# Recognition of Threonylcarbamoyl-AMP Synthase by a Helical Minibinder

A loop phenylalanine, its aromatic ring available to a partner, marks one end of a binding site on threonylcarbamoyl-AMP synthase from Mannheimia succiniciproducens. The site extends across neighbouring loops to a helix bearing both charged and aliphatic side chains.

Target sequence: MELAQIVERLKKNEVVAYPTEAVFGLGCNPNSKSAVEKLLILKQRPVEKGLILVAHKLDLLLPFIDESRLKQSHWQLLTQQYDCPTTWVVPAKLSVPKFITGQFDSVAVRLCTHPAVAQLCEQTGFALTSTSANLSGLPPCKTAQQVRSQFGEFFPVLDMAVGNAVNPSEIRDIFSRQIFRRG

Starting sequence of the 90-residue minibinder: SPPRTREERIEDKLRKIRRKFALLRELREQLPGEAEATLRVIEARERDVEALLRDVARNDSPDRAEVFNYILRFMANLLESYRRKVERRQ

A model of the two together, with the target as the first chain:
């Protein structure tokens, strides 16, 4: 699909596939409970695990982050460019619903400069949920054609290539720097 | 005739899901290789998908009805996608 069509689907609270640094992601409007529920059902993902949010600029992630608990050094980590894509677990605002945070009082966020993420976030005005584009038990999709093979030829997928990363993002705690998932 | 109860509407939707899984199985038998492997994974999830949709349907809100109908549309589109793949091989 063309970019404009994917933007329209996101605004209608549908689930779409889009390329990221290593694999295609499944994303939807994180501000819509029904959109997130569609995503969780498609993935068979327990709500308790929480979701990763991606955006090309920090402003779109700020509505989810409890800024009062972060220092300048934490903001530097969040905004730094990494050779390996890095997701940071940060304190969530109390207002952030549990369909985003899962069982935690935190939220996982990543600044992602992939052109697809940048264009989708710019044109929708919101961050995107991010989980690998695969049906439960199948391998993550690395091409738009693989997405169409797993999800059907009518599934909304942005026809762009993934980036140069070998692996999905590393996941770390912003305070302790503990690695929850290696990149 | 009187309108269907909420439970009757839910069961009708679940019957539609079961029919979709039966049709996917029929299409799998006509598709070799990667398509067959994908469809076997989907078929193995039939009970889990039904359980998730029963839970969504019991949450009594317009958003839940929208989610349930979205899943039905996804299944219909998936069936049409694989039906076209079978036709192209003939």
């Amino acid at each position: 699909m063309e970019l404009a069509q994917i933007v329209e689907r996101l605004k209608k609270n549908e689930v779409v596939a889009y390329p990221t640094e290593a694999v295609f992601g499944l994303g939807c409007n994180p501000n819509s409970k029904s959109a997130v529920e569609k995503l969780l059902i498609l993935k068979q993902r327990p709500v308790e695990k929480g979701l990763i949010l991606v955006a090309h600029k920090l402003d779109l992630l700020l509505p989810f982050i409890d800024e009062s608990r972060l220092k300048q050094s934490h903001w530097q980590l969040l905004t730094q460019q990494y050779d390996c894509p890095t997701t940071w677990v940060v304190p969530a605002k109390l207002s952030v619903p549990k369909f985003i945070t899962g069982q935690f009082d935190s939220v996982a966020v990543r600044l992602c400069t992939h052109p697809a993420v940048a264009q989708l976030c710019e044109q929708t005005g919101f961050a995107l949920t991010s989980t690998s584009a695969n049906l439960s038990g199948l391998p993550p999709c690395k091409t738009a054609q693989q997405v169409r093979s797993q999800f059907g030829e009518f599934f909304p997928v942005l026809d762009m290539a993934v980036g140069n990363a070998v692996n999905p993002s590393e996941i770390r705690d912003i305070f302790s720097r503990q690695i929850f998932r290696r990149g | 005739s009187p309108p269907r109860t909420r439970e009757e509407r839910i069961e009708d939707k679940l019957r539609k899901i079961r029919r979709k899984f039966a049709l996917l199985r029929e299409l799998r038998e006509q598709l070799p290789g990667e398509a067959e492997a994908t469809l076997r994974v989907i078929e193995a999830r039939e009970r889990d998908v039904e359980a998730l949709l029963r839970d969504v349907a019991r949450n009594d809100s317009p958003d839940r009805a929208e989610v349930f109908n979205y899943i039905l549309r996804f299944m219909a589109n998936l069936l049409e996608s694989y039906r076209r793949k079978v036709e192209r091989r003939q």

All structures and binding effects described here are computed, and none is measured in a laboratory. Each variant is made from the best design so far, called the incumbent.

Initially, binder helix 3 runs from target Ser34 and Lys38, past Leu42, to Phe151 and Phe154. Binder helix 2 lies against the target loop spanning Leu135 to Leu138.

## Helix 2 and the Leu135 loop

The substitution p.Val41Glu is likely a setback. Binder Val41 rests against target Leu138, whereas the glutamate lies against target Leu135 and Ser136 and hydrogen-bonds to the Ser136 backbone. Nearby, binder Thr38 loses target Leu138 and binder Ile42 loses target Leu135. The new bond probably fails to repay the cost of placing a charge among leucines. Valine stays.

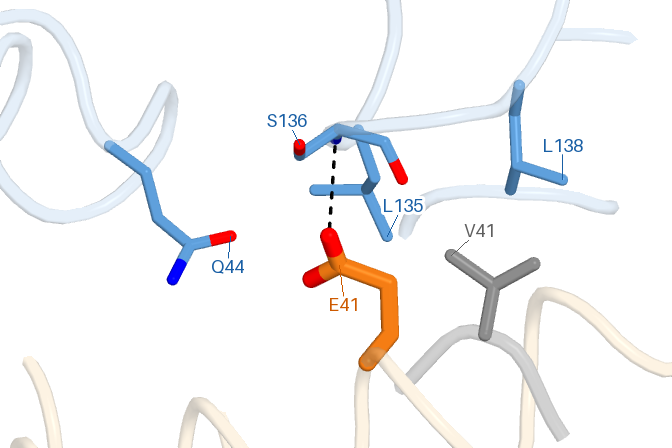
The p.Val41Glu site, with the old side chain in gray, the new one in orange, and target Gln44, Leu135, Ser136 and Leu138 in blue. Throughout, dashed lines are the polar contacts of just the one model drawn; the text goes by what most predictions agree on, which may be fewer bonds.

## The periphery of helix 3

As a result of p.Arg58Glu and p.Arg64Met, a little predicted affinity is gained. Binder Arg64 forms a salt bridge with target Glu37 but also sits near the like charge of target Lys33, and methionine gives up both interactions. Binder position 58, on helix 2, has no steady contact in either form. Relief of repulsion may contribute, though neither substitution can be credited alone. Both are carried forward.

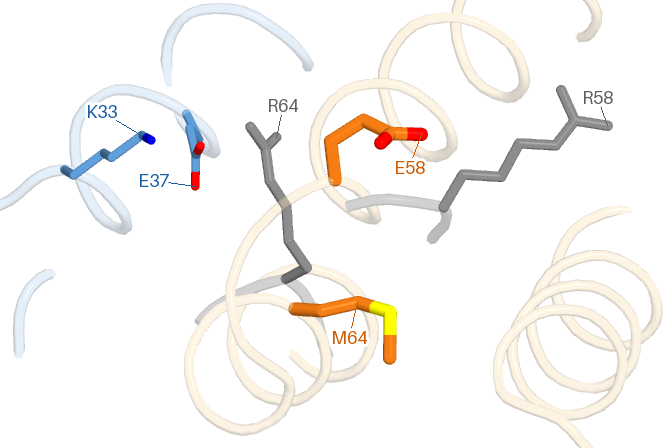
The substitutions p.Arg64Met and p.Arg58Glu, with target Lys33 and Glu37.

The binder bearing p.Lys85Gln is predicted to engage the target slightly more tightly than the incumbent does. Neither side chain at this helix 3 position keeps hold of the target, so the effect appears indirect. On helix 2, binder Ala37 replaces Val41 against target Leu138, and the Val41 backbone gains a hydrogen bond to target Gln44. This variant becomes the incumbent.

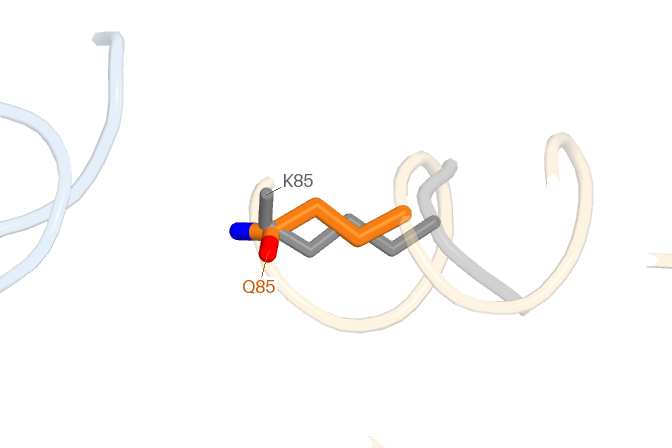
The p.Lys85Gln site, with no target residue close enough to draw.

Once p.Arg73Asn is introduced, the modelled binder becomes neither tighter nor weaker. Position 73 of helix 3 lacks a steady partner before and after. Elsewhere, target Leu138 passes from binder Ala37 to Thr38 and Val41, apparently an even trade. Arg73 is retained.

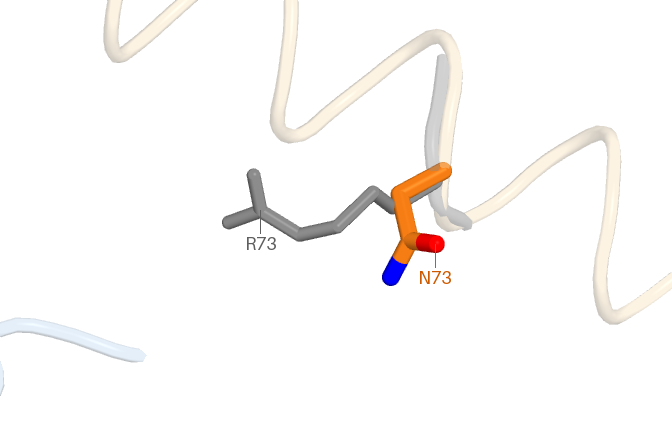
The p.Arg73Asn site, with no target residue within drawing range.

## Around target Gln44 and the edges of the site

What p.Ala44Gln does is boost predicted binding. On helix 2, binder Ala44 only grazes the target's Gln44, which happens to share its number. The longer glutamine settles against that residue, plausibly adding contact while keeping a polar tip beside a polar partner. The substitution is kept.

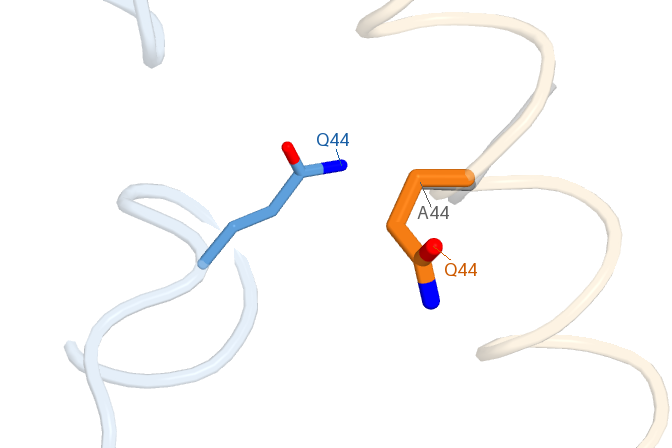
The binder's p.Ala44Gln beside target Gln44.

The pair p.Gln44Leu and p.Asp48Thr is likely a step backward. Binder Leu44 still leans on target Gln44. Binder Thr48 hydrogen-bonds to that glutamine, which Asp48 hardly reaches, and also meets target Ile41. However, hydrogen bonds are lost between the binder's Val41 backbone and target Gln44, and between binder Arg45 and the target's Ile41 backbone. These losses may outweigh the gains, but the blame cannot be divided between the substitutions. Neither is kept.

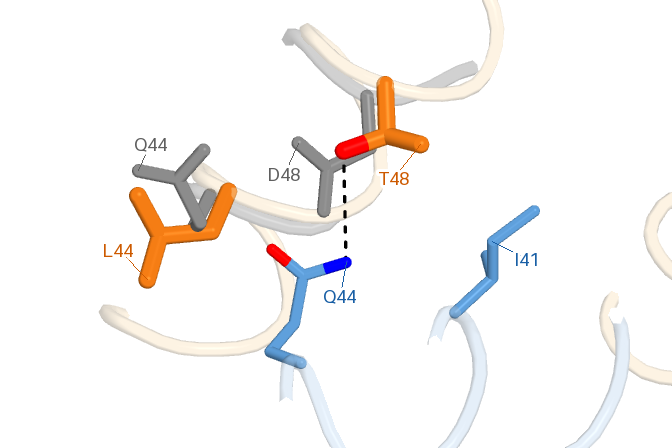
The substitutions p.Asp48Thr and p.Gln44Leu, with target Ile41 and Gln44.

As a result of p.Thr38Ile, computed affinity toward the target is lost. Binder Thr38, on helix 2, now merely brushes target Leu138, while isoleucine presses on both Leu138 and Gln150. Binder Ala37 loses its own contact with that leucine, and the binder's Val41 backbone again loses its bond to target Gln44. The added bulk seems to displace a better arrangement, and the incumbent stands.

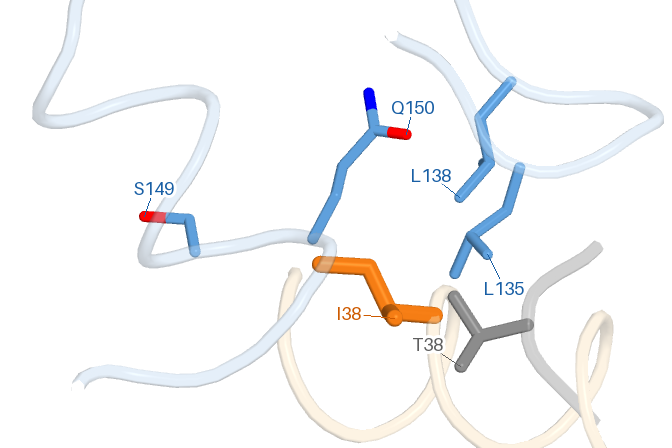
The p.Thr38Ile site, with target Leu135, Leu138, Ser149 and Gln150.

The binder bearing p.Arg73Asn, now in a background containing Gln44, is expected to engage the target less tightly than the incumbent does. Here binder Arg73 has a glancing contact with target Glu14, which asparagine lacks. Binder Tyr70 also loses target Leu42 and its hydrogen bond to the target's Val15 backbone. Arginine may help seat this part of helix 3, and it stays. A substitution that is neutral in one background can thus be costly in another.

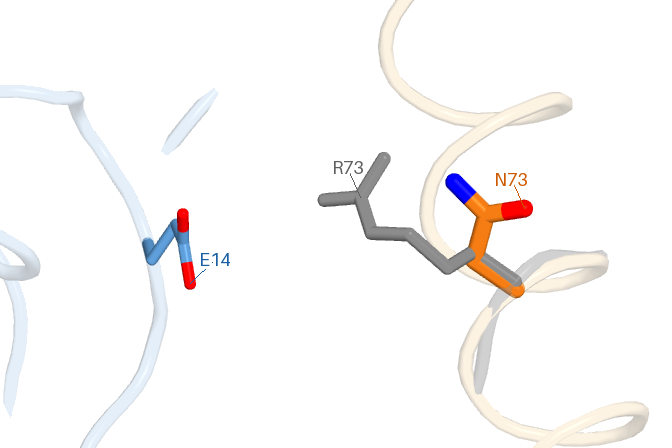
The p.Arg73Asn site, with target Glu14.

Once p.Asp48Glu is introduced, the design becomes a tighter binder in the prediction. Binder Asp48 scarcely touches target Gln44, and Glu48 has no steady contact at all, but the whole pose shifts. Helix 2 gives up contacts at Ala37 and Val41, while helix 1 brings Leu14 onto target Ile41 and Phe21 onto target Leu42 and Gln44. This hydrophobic packing probably supplies the gain, although the contacts do not explain why an extra methylene prompts the move. The variant becomes the incumbent.

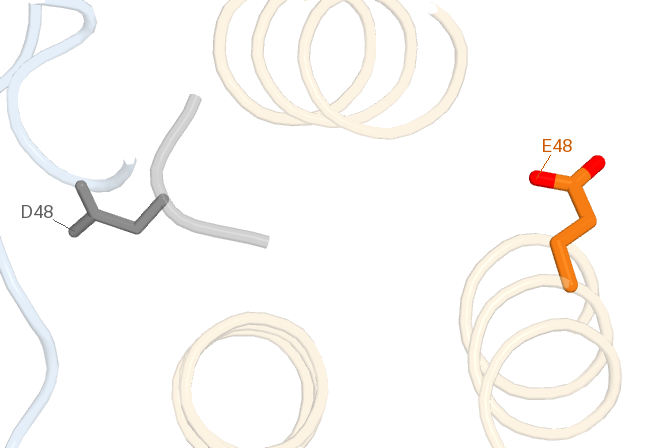
The p.Asp48Glu site, with the old binder laid onto the new pose and no target residue near enough to draw.

## The face formed by helices 1 and 3

What p.Arg18Gln and p.Tyr70Ile do together is sharply reduce predicted binding. In the incumbent, binder Arg18 only skims target Gln44, whereas Tyr70 lies against target Glu14, Val15 and Lys38 and hydrogen-bonds to the Val15 backbone. Isoleucine has neither the ring nor the hydroxyl, which makes it the likelier cause. That remains an inference, since the substitutions come together and the variant cannot be placed reliably on the target. Both are discarded.

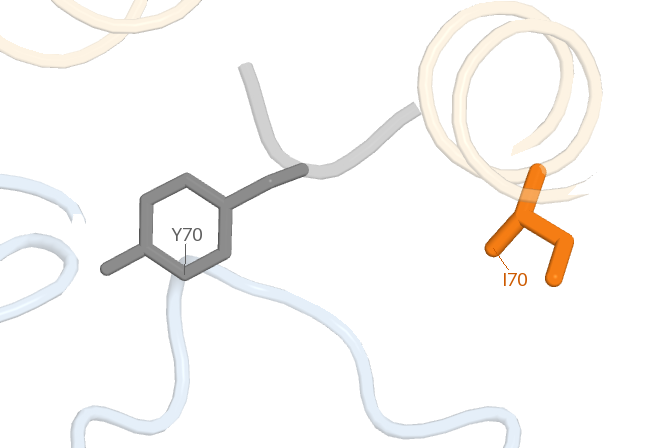
The p.Tyr70Ile site, with the old binder laid onto the new pose and no target residue within drawing range.

The combination of p.Arg28Phe and p.Asn77Trp is likely a severe setback. Binder Arg28 lies along target Leu138 and Gln150 and hydrogen-bonds to the Ser149 backbone, while binder Asn77 sits against target Phe154. Phenylalanine cannot donate that bond, and tryptophan may crowd the target's ring. The variant's pose is too uncertain to support either explanation, and the incumbent stands.

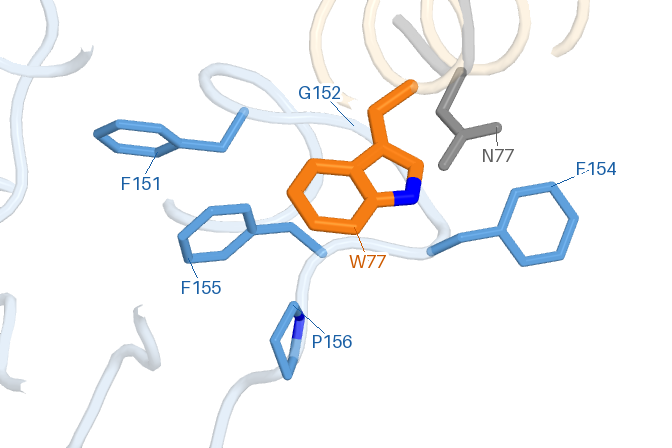
The p.Asn77Trp site, with target Phe151, Gly152, Phe154, Phe155 and Pro156.

As a result of p.Leu14Ile and p.Val67Trp, much predicted affinity is lost. Binder Ile14 fails to keep leucine's contact with target Ile41. Binder Val67 fits against target Ser34, Glu37 and Lys38, whereas tryptophan trades Ser34 for Ile41. Neighbouring binder Glu66 loses its hydrogen bond to target Ser34 and its packing against Lys38. The large indole may pry the helices apart, though the change at position 14 could also matter. Neither is adopted.

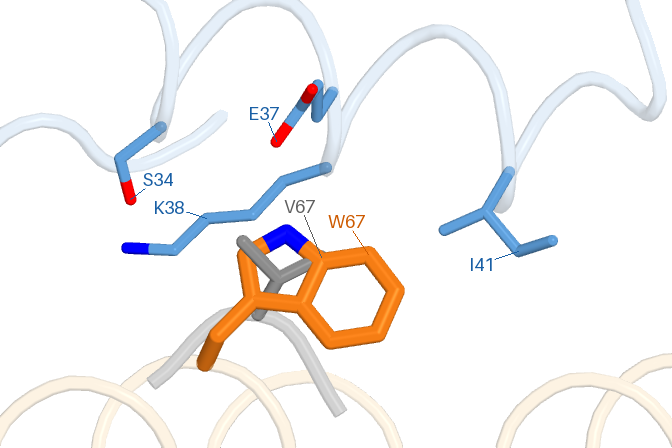
The p.Val67Trp site, with target Ser34, Glu37, Lys38 and Ile41.

The binder bearing p.Arg88Lys is modelled to engage the target about as tightly as the incumbent does. Binder Arg88 forms a salt bridge with target Glu153 that lysine does not maintain. The bridge may be dispensable because binder Arg84 pairs with the same glutamate. The incumbent keeps Arg88.

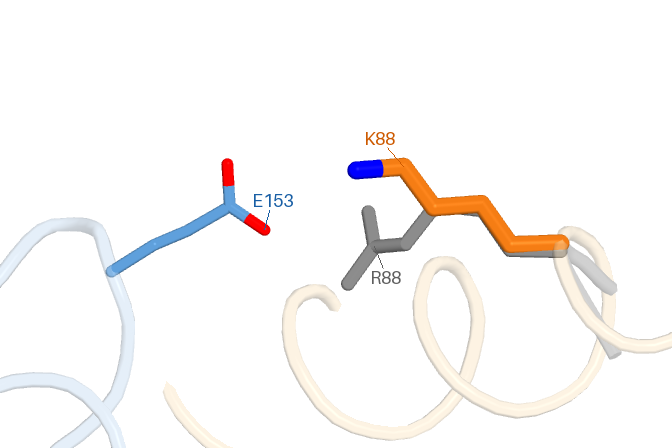
The p.Arg88Lys site, with target Glu153.

Once p.Phe21His is introduced, the design is predicted to become a weaker binder. Binder Phe21 covers target Ile41, Leu42 and Gln44. Histidine keeps the latter two and hydrogen-bonds to the Leu42 backbone, but loses Ile41. A smaller, more polar ring presumably suits this aliphatic patch less well, and phenylalanine stays.

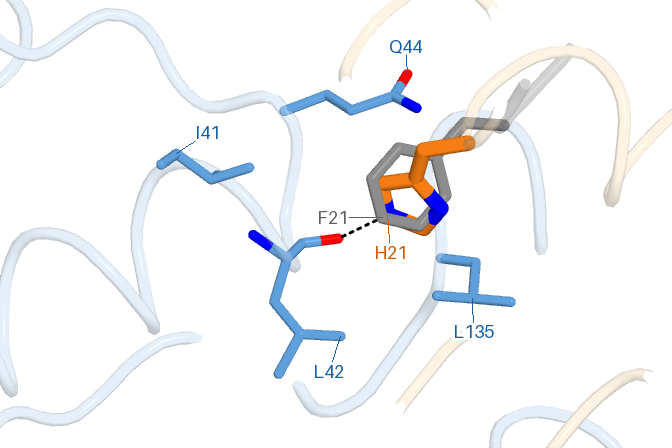
The p.Phe21His site, with target Ile41, Leu42, Gln44 and Leu135.

## The interface as a whole

The best design carries p.Ala44Gln, p.Asp48Glu, p.Arg58Glu, p.Arg64Met and p.Lys85Gln. It is predicted to bind far better than the starting design, with a confidently modelled interface. None of the substituted residues touches the target steadily in the final pose, which suggests that they act indirectly.

Final sequence: SPPRTREERIEDKLRKIRRKFALLRELREQLPGEAEATLRVIEQREREVEALLRDVAENDSPDMAEVFNYILRFMANLLESYRRQVERRQ

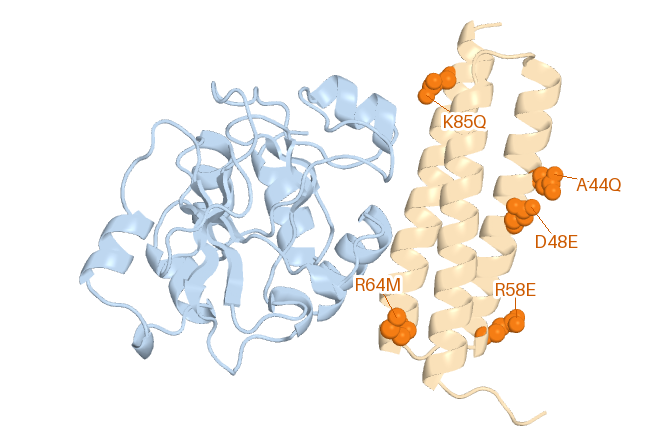
The final complex, with the target in pale blue, the binder in pale orange, and side chains that differ from the start as orange spheres.

The predictions favor a hydrophobic centre on binder helices 1 and 3. Leu14, Phe21 and Ile71 cover the target's Ile41 and Leu42 patch, while binder Phe74 and Leu78 meet target Phe151. Beside target Lys38, the favored binder has an acidic Glu66, a compact Val67 and an aromatic, hydrogen-bonding Tyr70.

Polar side chains complete the rim. Binder Arg25, Arg28 and Ser81 bond to the backbone of target loops, binder Asn77 and Glu80 lie against target Phe154, and binder Arg84 pairs with target Glu153. Many of these preferences rest on the modelled contacts alone.

The predictions disfavor histidine at binder position 21 and, in the earlier pose, glutamate at 41, isoleucine at 38 and, depending on background, asparagine at 73. Paired substitutions also caution, less specifically, against tryptophan at 67 or 77 and against replacing Leu14, Arg28 or Tyr70. Across these variants, an added contact tends not to improve predicted binding when it costs established packing or hydrogen bonds nearby.